# Changing a minibinder against PTS lactose/cellobiose transporter subunit IIA

The target is PTS lactose/cellobiose transporter subunit IIA.

Target sequence: MEINEQQIMTIIGAAGASKAKAFGALAKVREHDYEGARAMLVEAKEADLQAHQVQTEIITAALSGSDDSGANLLMVHAQDHYMTSQLARDLIAEIVNIFEARDAEQDK

Starting binder sequence: SNEEDKKKEKEILDLMKQIMDILAKGPLTPKDLAKIKKIAQQIAALVAKLKDPEKMKEKLKNEFINFVKNNPDLDFYQVVEVTKIIVEIIL

Predicted starting complex, target first:
């Protein structure tokens, strides 16, 4: 089974959406909207999971049938983006926690 | 090889400390941001050469988190800007 361009664009689109949501969470932190920041981090995680599910389907299909080294390079790129997104989300979540705690102390 | 990784890890941590020291000095100039980006690129290159790059990335994440916690006077907008650099270049 050949990996089609639509499947690859779905993975890249979902990974790009995850990164955009994670940076959107930082924008929410700058607005002191910590619940909004956390909601965007949940959305970023959901986008990463969608990309991972499509990636798993493509890998399973490739193991069943065809070996396409061009598609393999695109999969490596998508996989790298997915793996780095988790650490980014974790860092941003901790920044949210730190600044929320500071606001709570200052608002007294 | 373990000796070489330990040497790279020490260099990486020293570079991360340089980023944190620049952030701690006060308002970041465009020159300071350019220097932080250059240091982040050096970190990323060294991390990629380690046997376990993901373990080092997690350690760097925790180092930055602890730094922010231990420095309550850090400017909020500058912490956000440096966080973006860490995410884009190192993580």
């Amino acid at each position: 089974m050949e990996i089609n361009e639509q499947q690859i664009m779905t993975i890249i689109g979902a990974a790009g959406a995850s990164k955009a949501k994670a940076f959107g969470a930082l924008a929410k932190v700058r607005e002191h909207d910590y619940e909004g920041a956390r909601a965007m981090l949940v959305e970023a995680k959901e986008a990463d999971l969608q990309a991972h599910q499509v990636q798993t389907e493509i890998i399973t299909a490739a193991l069943s049938g065809s070996d396409d080294s061009g598609a393999n390079l695109l999969m490596v790129h998508a996989q790298d983006h997915y793996m780095t997104s988790q650490l980014a989300r974790d860092l941003i979540a901790e920044i949210v926690n730190i600044f929320e705690a500071r606001d709570a102390e200052q608002d007294k | 090889s373990n000796e070489e990784d330990k040497k790279k890890e020490k260099e990486i941590l020293d570079l991360m400390k340089q980023i944190m020291d620049i952030l701690a000095k006060g308002p970041l100039t465009p020159k300071d941001l350019a220097k932080i980006k250059k240091i982040a690129q050096q970190i990323a290159a060294l991390v990629a050469k380690l046997k376990d790059p993901e373990k080092m990335k997690e350690k760097l994440k925790n180092e930055f988190i602890n730094f922010v916690k231990n420095n309550p006077d850090l400017d909020f907008y500058q912490v956000v800007e440096v966080t973006k650099i860490i995410v884009e270049i190192i993580l």

Every structure and every shift in binding described here is a computed prediction, and none has been measured.

## Round 1: F76Y

Binder F76, on helix 4, rests against target V29, R30 and F99. What happens when its ring gains a hydroxyl?

The variant comes out behind the starting design in the prediction. The binder docks differently, with Y76 against target Q55, I59 and Q79. The original, largely nonpolar patch probably accommodates a hydroxyl poorly.

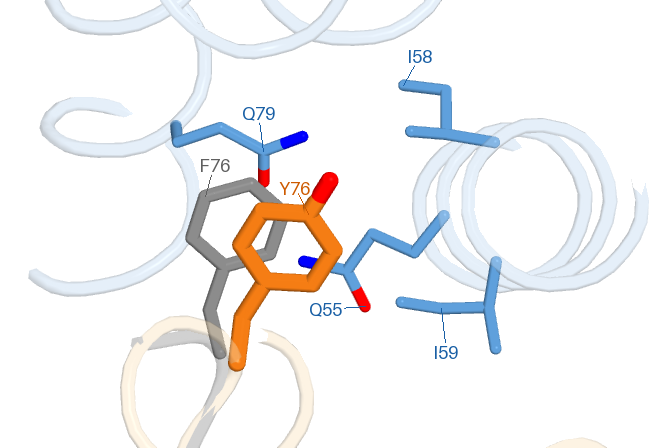
F76Y with the binders superimposed, showing the old side chain in gray, the new in orange, and target Q55, I58, I59 and Q79 in blue. Each close-up shows one of several predicted models, with close polar atoms joined by dashes; a bond that most other predictions lack is treated as absent in the text.

## Round 2: V80A

On helix 4, binder V80 touches target L26 and R30. How does the smaller alanine fare?

It comes out ahead in the prediction, and V80A is carried forward as the running best. A80 only grazes target L26, but binder F76 now reaches L26 and binder V79 meets target I95. Less bulk may let the neighboring side chains settle closer.

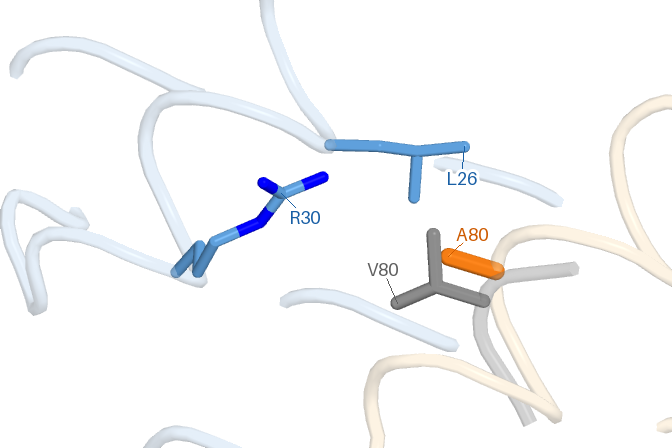
V80A beside target L26 and R30.

## Round 3: L74Y

Binder L74, in a loop, lightly brushes target F99 and R102. What does tyrosine do here?

The prediction puts it far behind the running best. Y74 finds no stable partner, and binder V68, V79 and K84 lose contact with target F99, I95 and F23, respectively. The larger ring may disturb the loop that positions both helices.

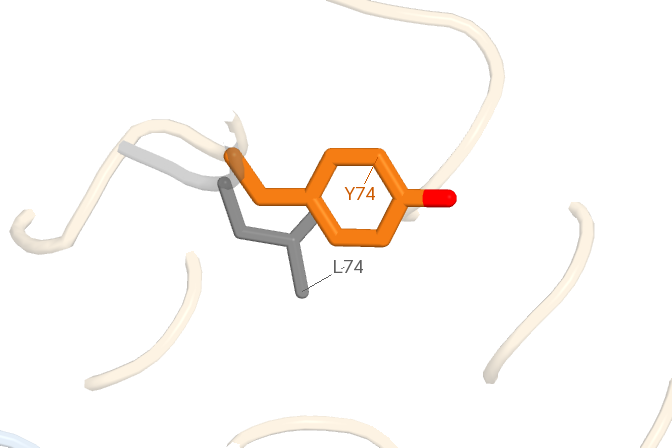
L74Y with the binders superimposed.

## Round 4: E54A and L74P

Binder E54, on helix 3, lies against target M83, while binder L74 skims target F99 and R102. How do alanine and proline compare?

Together they come out far behind in the prediction. The binder sits differently, and neither new residue holds a steady contact. Proline could distort the loop, but the effects of the two changes cannot be separated.

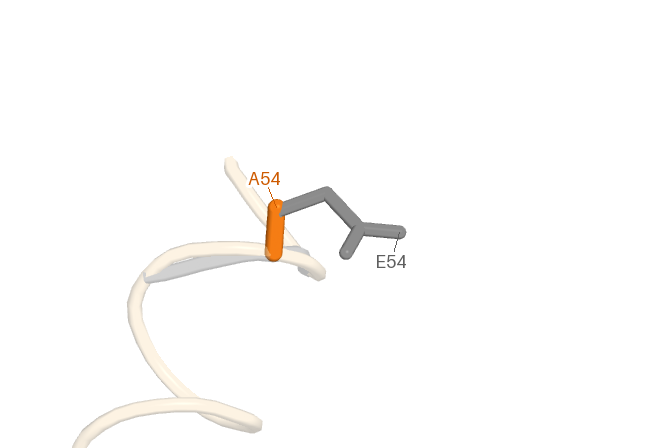
E54A with the binders superimposed.

## Round 5: E88P

Near the end of helix 4, binder E88 leans on target F23. What follows from placing proline there?

This design falls far behind in the prediction. P88 hardly reaches F23, and packing shifts around target L91 and I95, with some contacts gained and others lost. Weaker contact with F23 may contribute, as may proline's tendency to break helices.

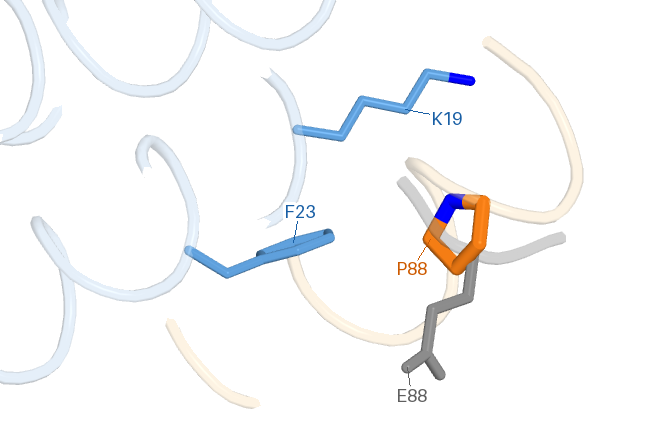
E88P with target K19 and F23.

## Round 6: K57Q and T83I

Binder K57, on helix 3, grazes target T84 and L87, and binder T83, on helix 4, touches target L26 and L91. Where do glutamine and isoleucine leave the design?

It comes out about level in the prediction, so neither change is kept. Q57 makes the same light contacts. I83 adds target I92 and I95, while binder V79 loses I95, so the new packing may partly just replace the old.

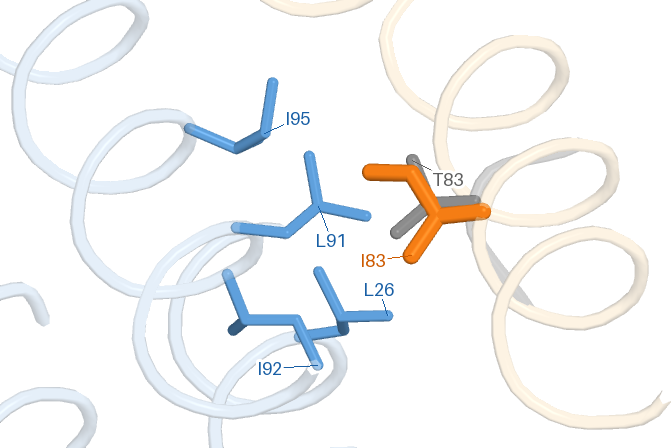
T83I among target L26, L91, I92 and I95.

## Round 7: I65A and F76Y

Binder I65, on helix 3, contacts target L91 and E94, and binder F76 covers target L26, V29, R30 and F99. What if they become alanine and tyrosine?

The pair lands far behind in the prediction, and the binder cannot be placed reliably. F76Y is already unfavorable alone in the starting design, and shortening I65 may remove further support.

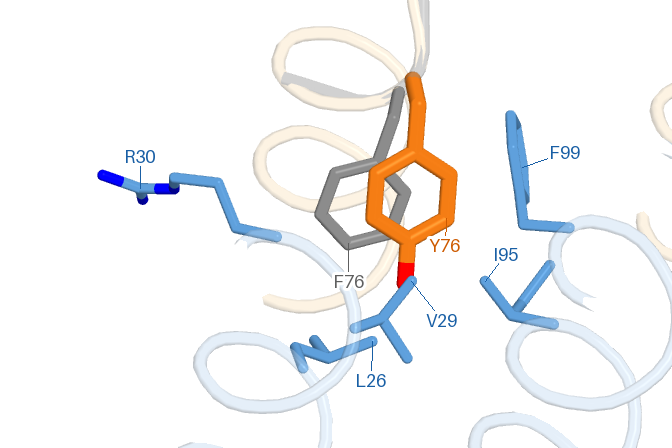
F76Y overlaid on the earlier pose, with target L26, V29, R30, I95 and F99.

## Round 8: K69R and Y77W

Binder K69, on helix 3, lies along target I98, and binder Y77, on helix 4, along target R30. What comes of arginine and tryptophan?

The prediction is roughly even, and the running best stays. R69 trades the I98 contact for a salt bridge with target E94, while W77 still rests on R30. Each change seems to exchange one interaction for a comparable one, though opposing effects could also cancel.

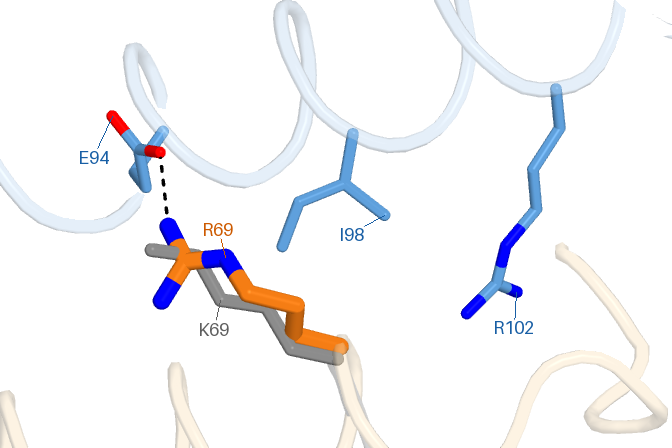
K69R near target E94, I98 and R102.

## Round 9: E54L and Y77E

Binder E54 touches target M83, and binder Y77 touches target R30. What happens when the first loses a negative charge and the second gains one?

The design comes out ahead in the prediction, and both changes join V80A in the running best. L54 spreads across target M83, T84 and L87, a mostly nonpolar surface suited to leucine. E77 stays against R30 and adds a salt bridge to it. Either change could account for the gain, or both could.

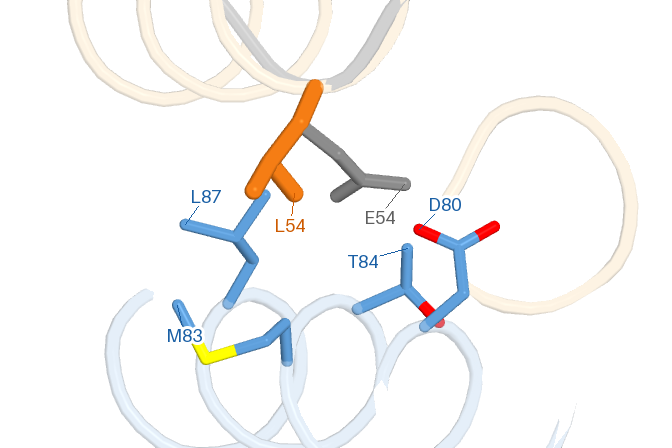
E54L with target D80, M83, T84 and L87.

## Round 10: K84F and I86V

On helix 4, binder K84 contacts target F23 and L26, close to the like charge of target R30, and binder I86 contacts target L91. How do phenylalanine and valine perform?

They come out behind in the prediction. F84 keeps F23 but loses L26, and V86 scarcely reaches L91. The lost packing may outweigh both the relief of charge repulsion and the new contacts from binder F64 and L74.

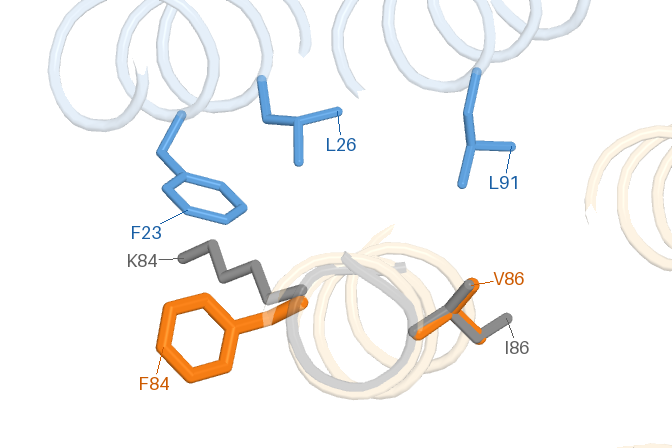
K84F and I86V with target F23, L26 and L91.

## Round 11: E88K

Binder E88 sits against target F23. What does reversing its charge do?

In the prediction, the variant ends up far behind. The binder adopts another pose, in which K88 has no lasting target contact. Both proline and lysine fare poorly here, which suggests that glutamate's contact or charge helps position this end of the helix.

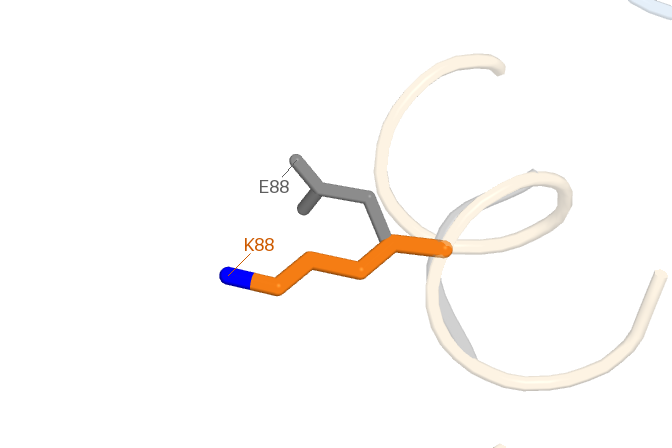
E88K with the binders superimposed.

## Round 12: F76L and V79M

Binder F76 touches target L26, V29, R30 and F99, and its helix 4 neighbor V79 touches target I95 and F99. What results from leucine and methionine, both still nonpolar?

The prediction places this pair behind the running best. L76 loses L26, while M79 keeps valine's partners. Binder T83 gains target L26 and I95 as binder K84 and V68 lose them. Side-chain shape probably matters here, although neither change is tested alone.

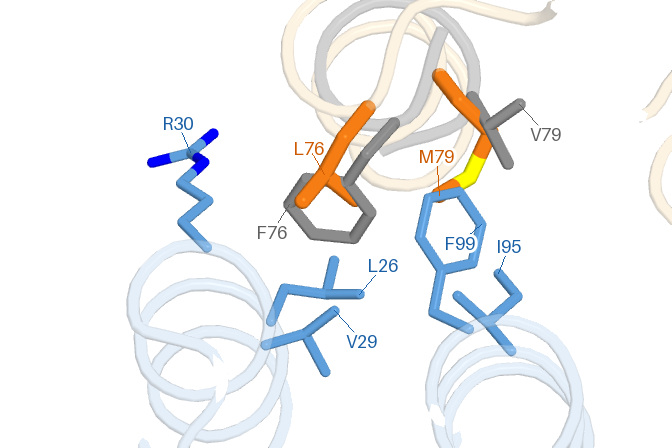
F76L and V79M with target L26, V29, R30, I95 and F99.

## Round 13: V87Q

Binder V87, on helix 4, nestles against target F23 and A88. How does glutamine fare in its place?

It comes out far behind in the prediction. The binder relocates, putting Q87 against target L63 and G65. A longer, polar side chain likely fits poorly in the nonpolar space that valine fills.

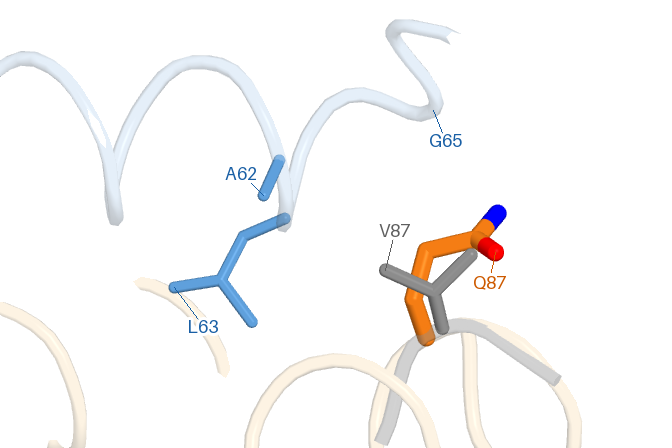
V87Q with the binders superimposed, beside target A62, L63 and G65.

## Round 14: E77Q

Binder E77 rests on target R30 and forms a salt bridge with it. What happens with a neutral side chain of similar size?

The change leaves the design far behind in the prediction. The pose alters, and Q77 merely brushes target V76. Because shape is nearly preserved, the charge appears important. Uncharged tyrosine and tryptophan do stay on R30 in earlier designs, perhaps because their broad rings offer packing that glutamine cannot.

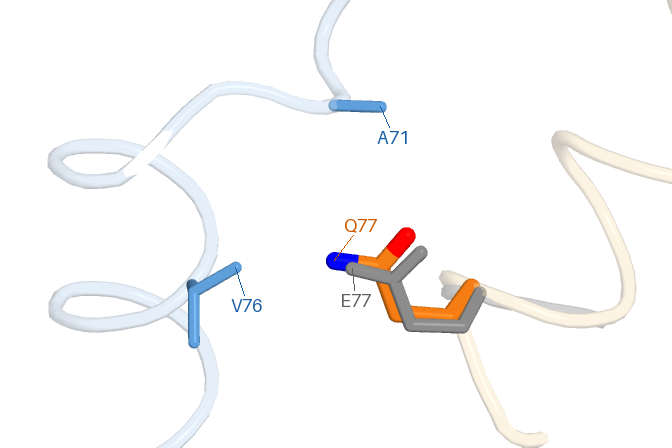
E77Q with the binders superimposed, beside target A71 and V76.

## Round 15: A80I and T83G

Binder A80 just reaches target L26, and binder T83 contacts target L91. What if the first grows and the second loses its side chain?

The combination comes out far behind in the prediction. I80 presses on L26, and G83 only skims L91. Despite new contacts from binder K61 and F64, binder F76 loses target L26, and binder V68 and V79 lose target I95. Bulk at position 80 may undo the closer fit seen with alanine, and glycine may also loosen the helix.

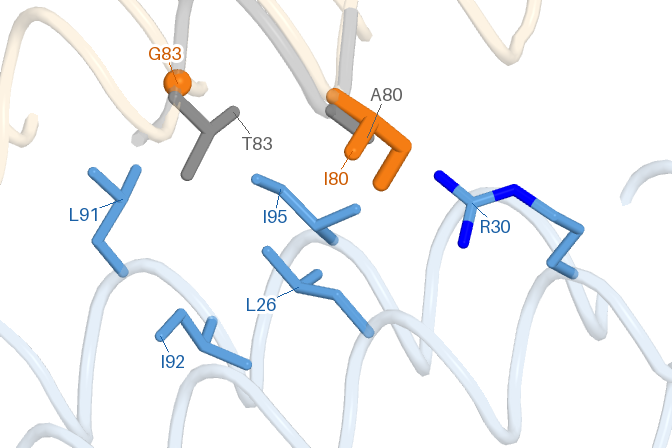
A80I and T83G with target L26, R30, L91, I92 and I95.

## Round 16: I65V

Binder I65 meets target L91 and E94. What difference does one carbon fewer make?

The two designs finish about level in the prediction, and I65 stays. V65 keeps E94 but loses L91, while binder K61 shifts from target L87 to D90. The L91 contact from this position seems dispensable.

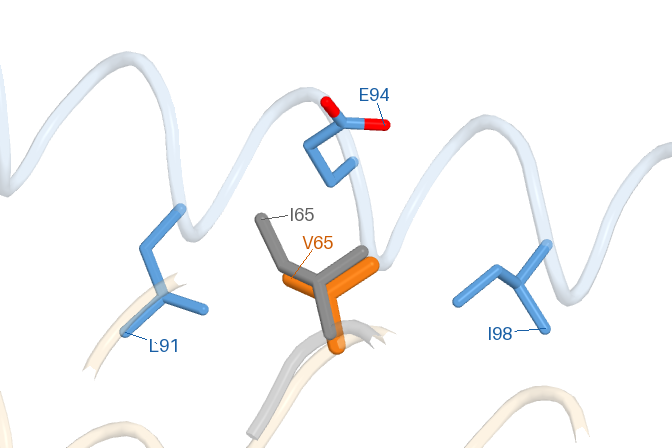
I65V with target L91, E94 and I98.

## Round 17: V68I

On helix 3, binder V68 touches target I95 and I98, and its backbone hydrogen-bonds to target R102. What does an extra carbon do?

It leaves the prediction about even and is not kept. I68 preserves all those interactions, with some repacking nearby around target L91 and I95. The site appears to have room for either side chain.

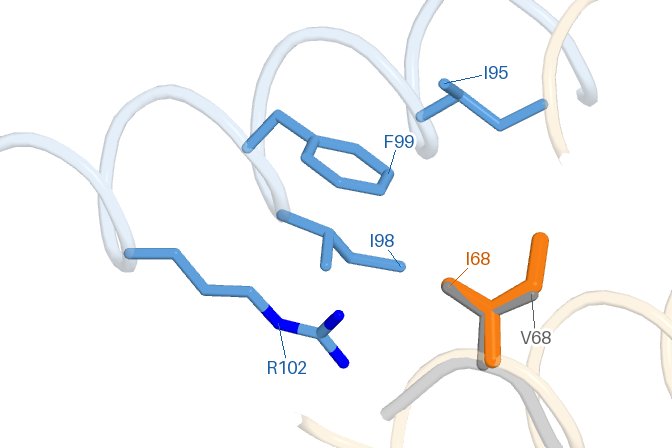
V68I with target I95, I98, F99 and R102.

## Round 18: K69Y and F76Y

Binder K69 contacts target I98, and binder F76 contacts target L26, V29, R30 and F99. How does tyrosine at both positions turn out?

The variant comes out far behind in the prediction, with no dependable docking arrangement. Every design containing F76Y trails, which points to that hydroxyl, but the contribution of K69Y is unknown.

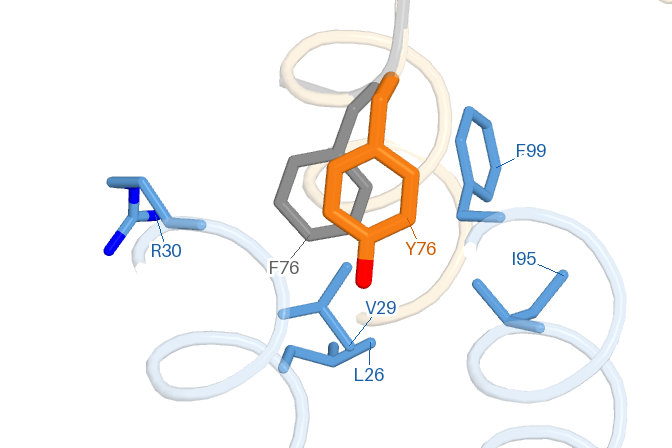
F76Y superimposed on the earlier pose, near target L26, V29, R30, I95 and F99.

## Round 19: K69Q

Binder K69 lies against target I98. What happens when glutamine replaces it?

The prediction shows a near tie, and the running best stands. Q69 still touches I98, though binder P72 loses its backbone hydrogen bond to target R102. A positive charge seems unnecessary here.

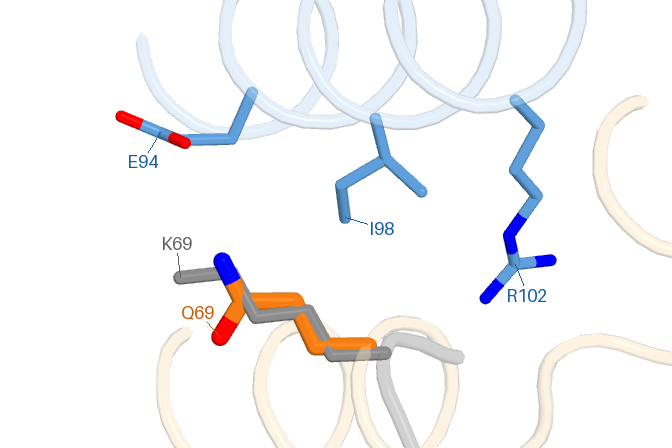
K69Q with target E94, I98 and R102.

## The design with E54L, Y77E and V80A

The overall best is the design from round 9, which comes out far ahead of the starting binder in the prediction.

Final binder sequence: SNEEDKKKEKEILDLMKQIMDILAKGPLTPKDLAKIKKIAQQIAALVAKLKDPLKMKEKLKNEFINFVKNNPDLDFEQVAEVTKIIVEIIL

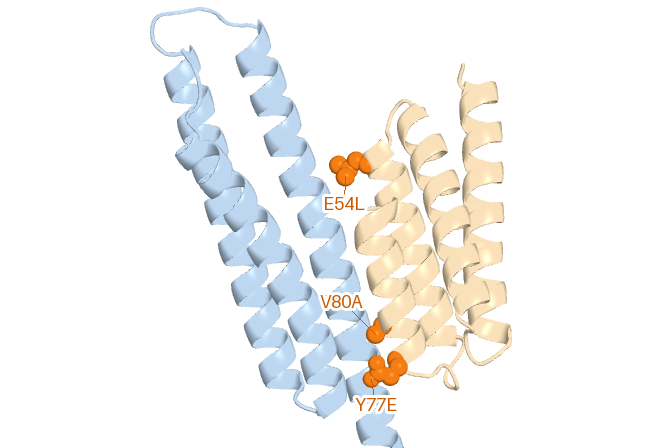
The whole final complex, with the target in pale blue, the binder in pale orange, and the side chains of E54L, Y77E and V80A as orange spheres.

## What this target wants from a binder

The predictions favor a largely nonpolar face on binder helices 3 and 4. On helix 4, they prefer phenylalanine at 76 against target L26, V29, R30 and F99, a small alanine at 80, and valine at 87 against target F23 and A88. Glutamate is favored at 77, paired with target R30, and at 88, beside target F23.

On helix 3, leucine at 54 covers target M83, T84 and L87, although its benefit is seen only together with Y77E. Binder positions 65, 68 and 69, along target L91, E94, I95 and I98, tolerate modest changes without a predicted gain.

The predictions argue against tyrosine at binder positions 74 or 76, glutamine at 77 or 87, and proline or lysine at 88. They also disfavor the pairs E54A with L74P, K84F with I86V, F76L with V79M, and A80I with T83G, without showing which change in each pair is responsible.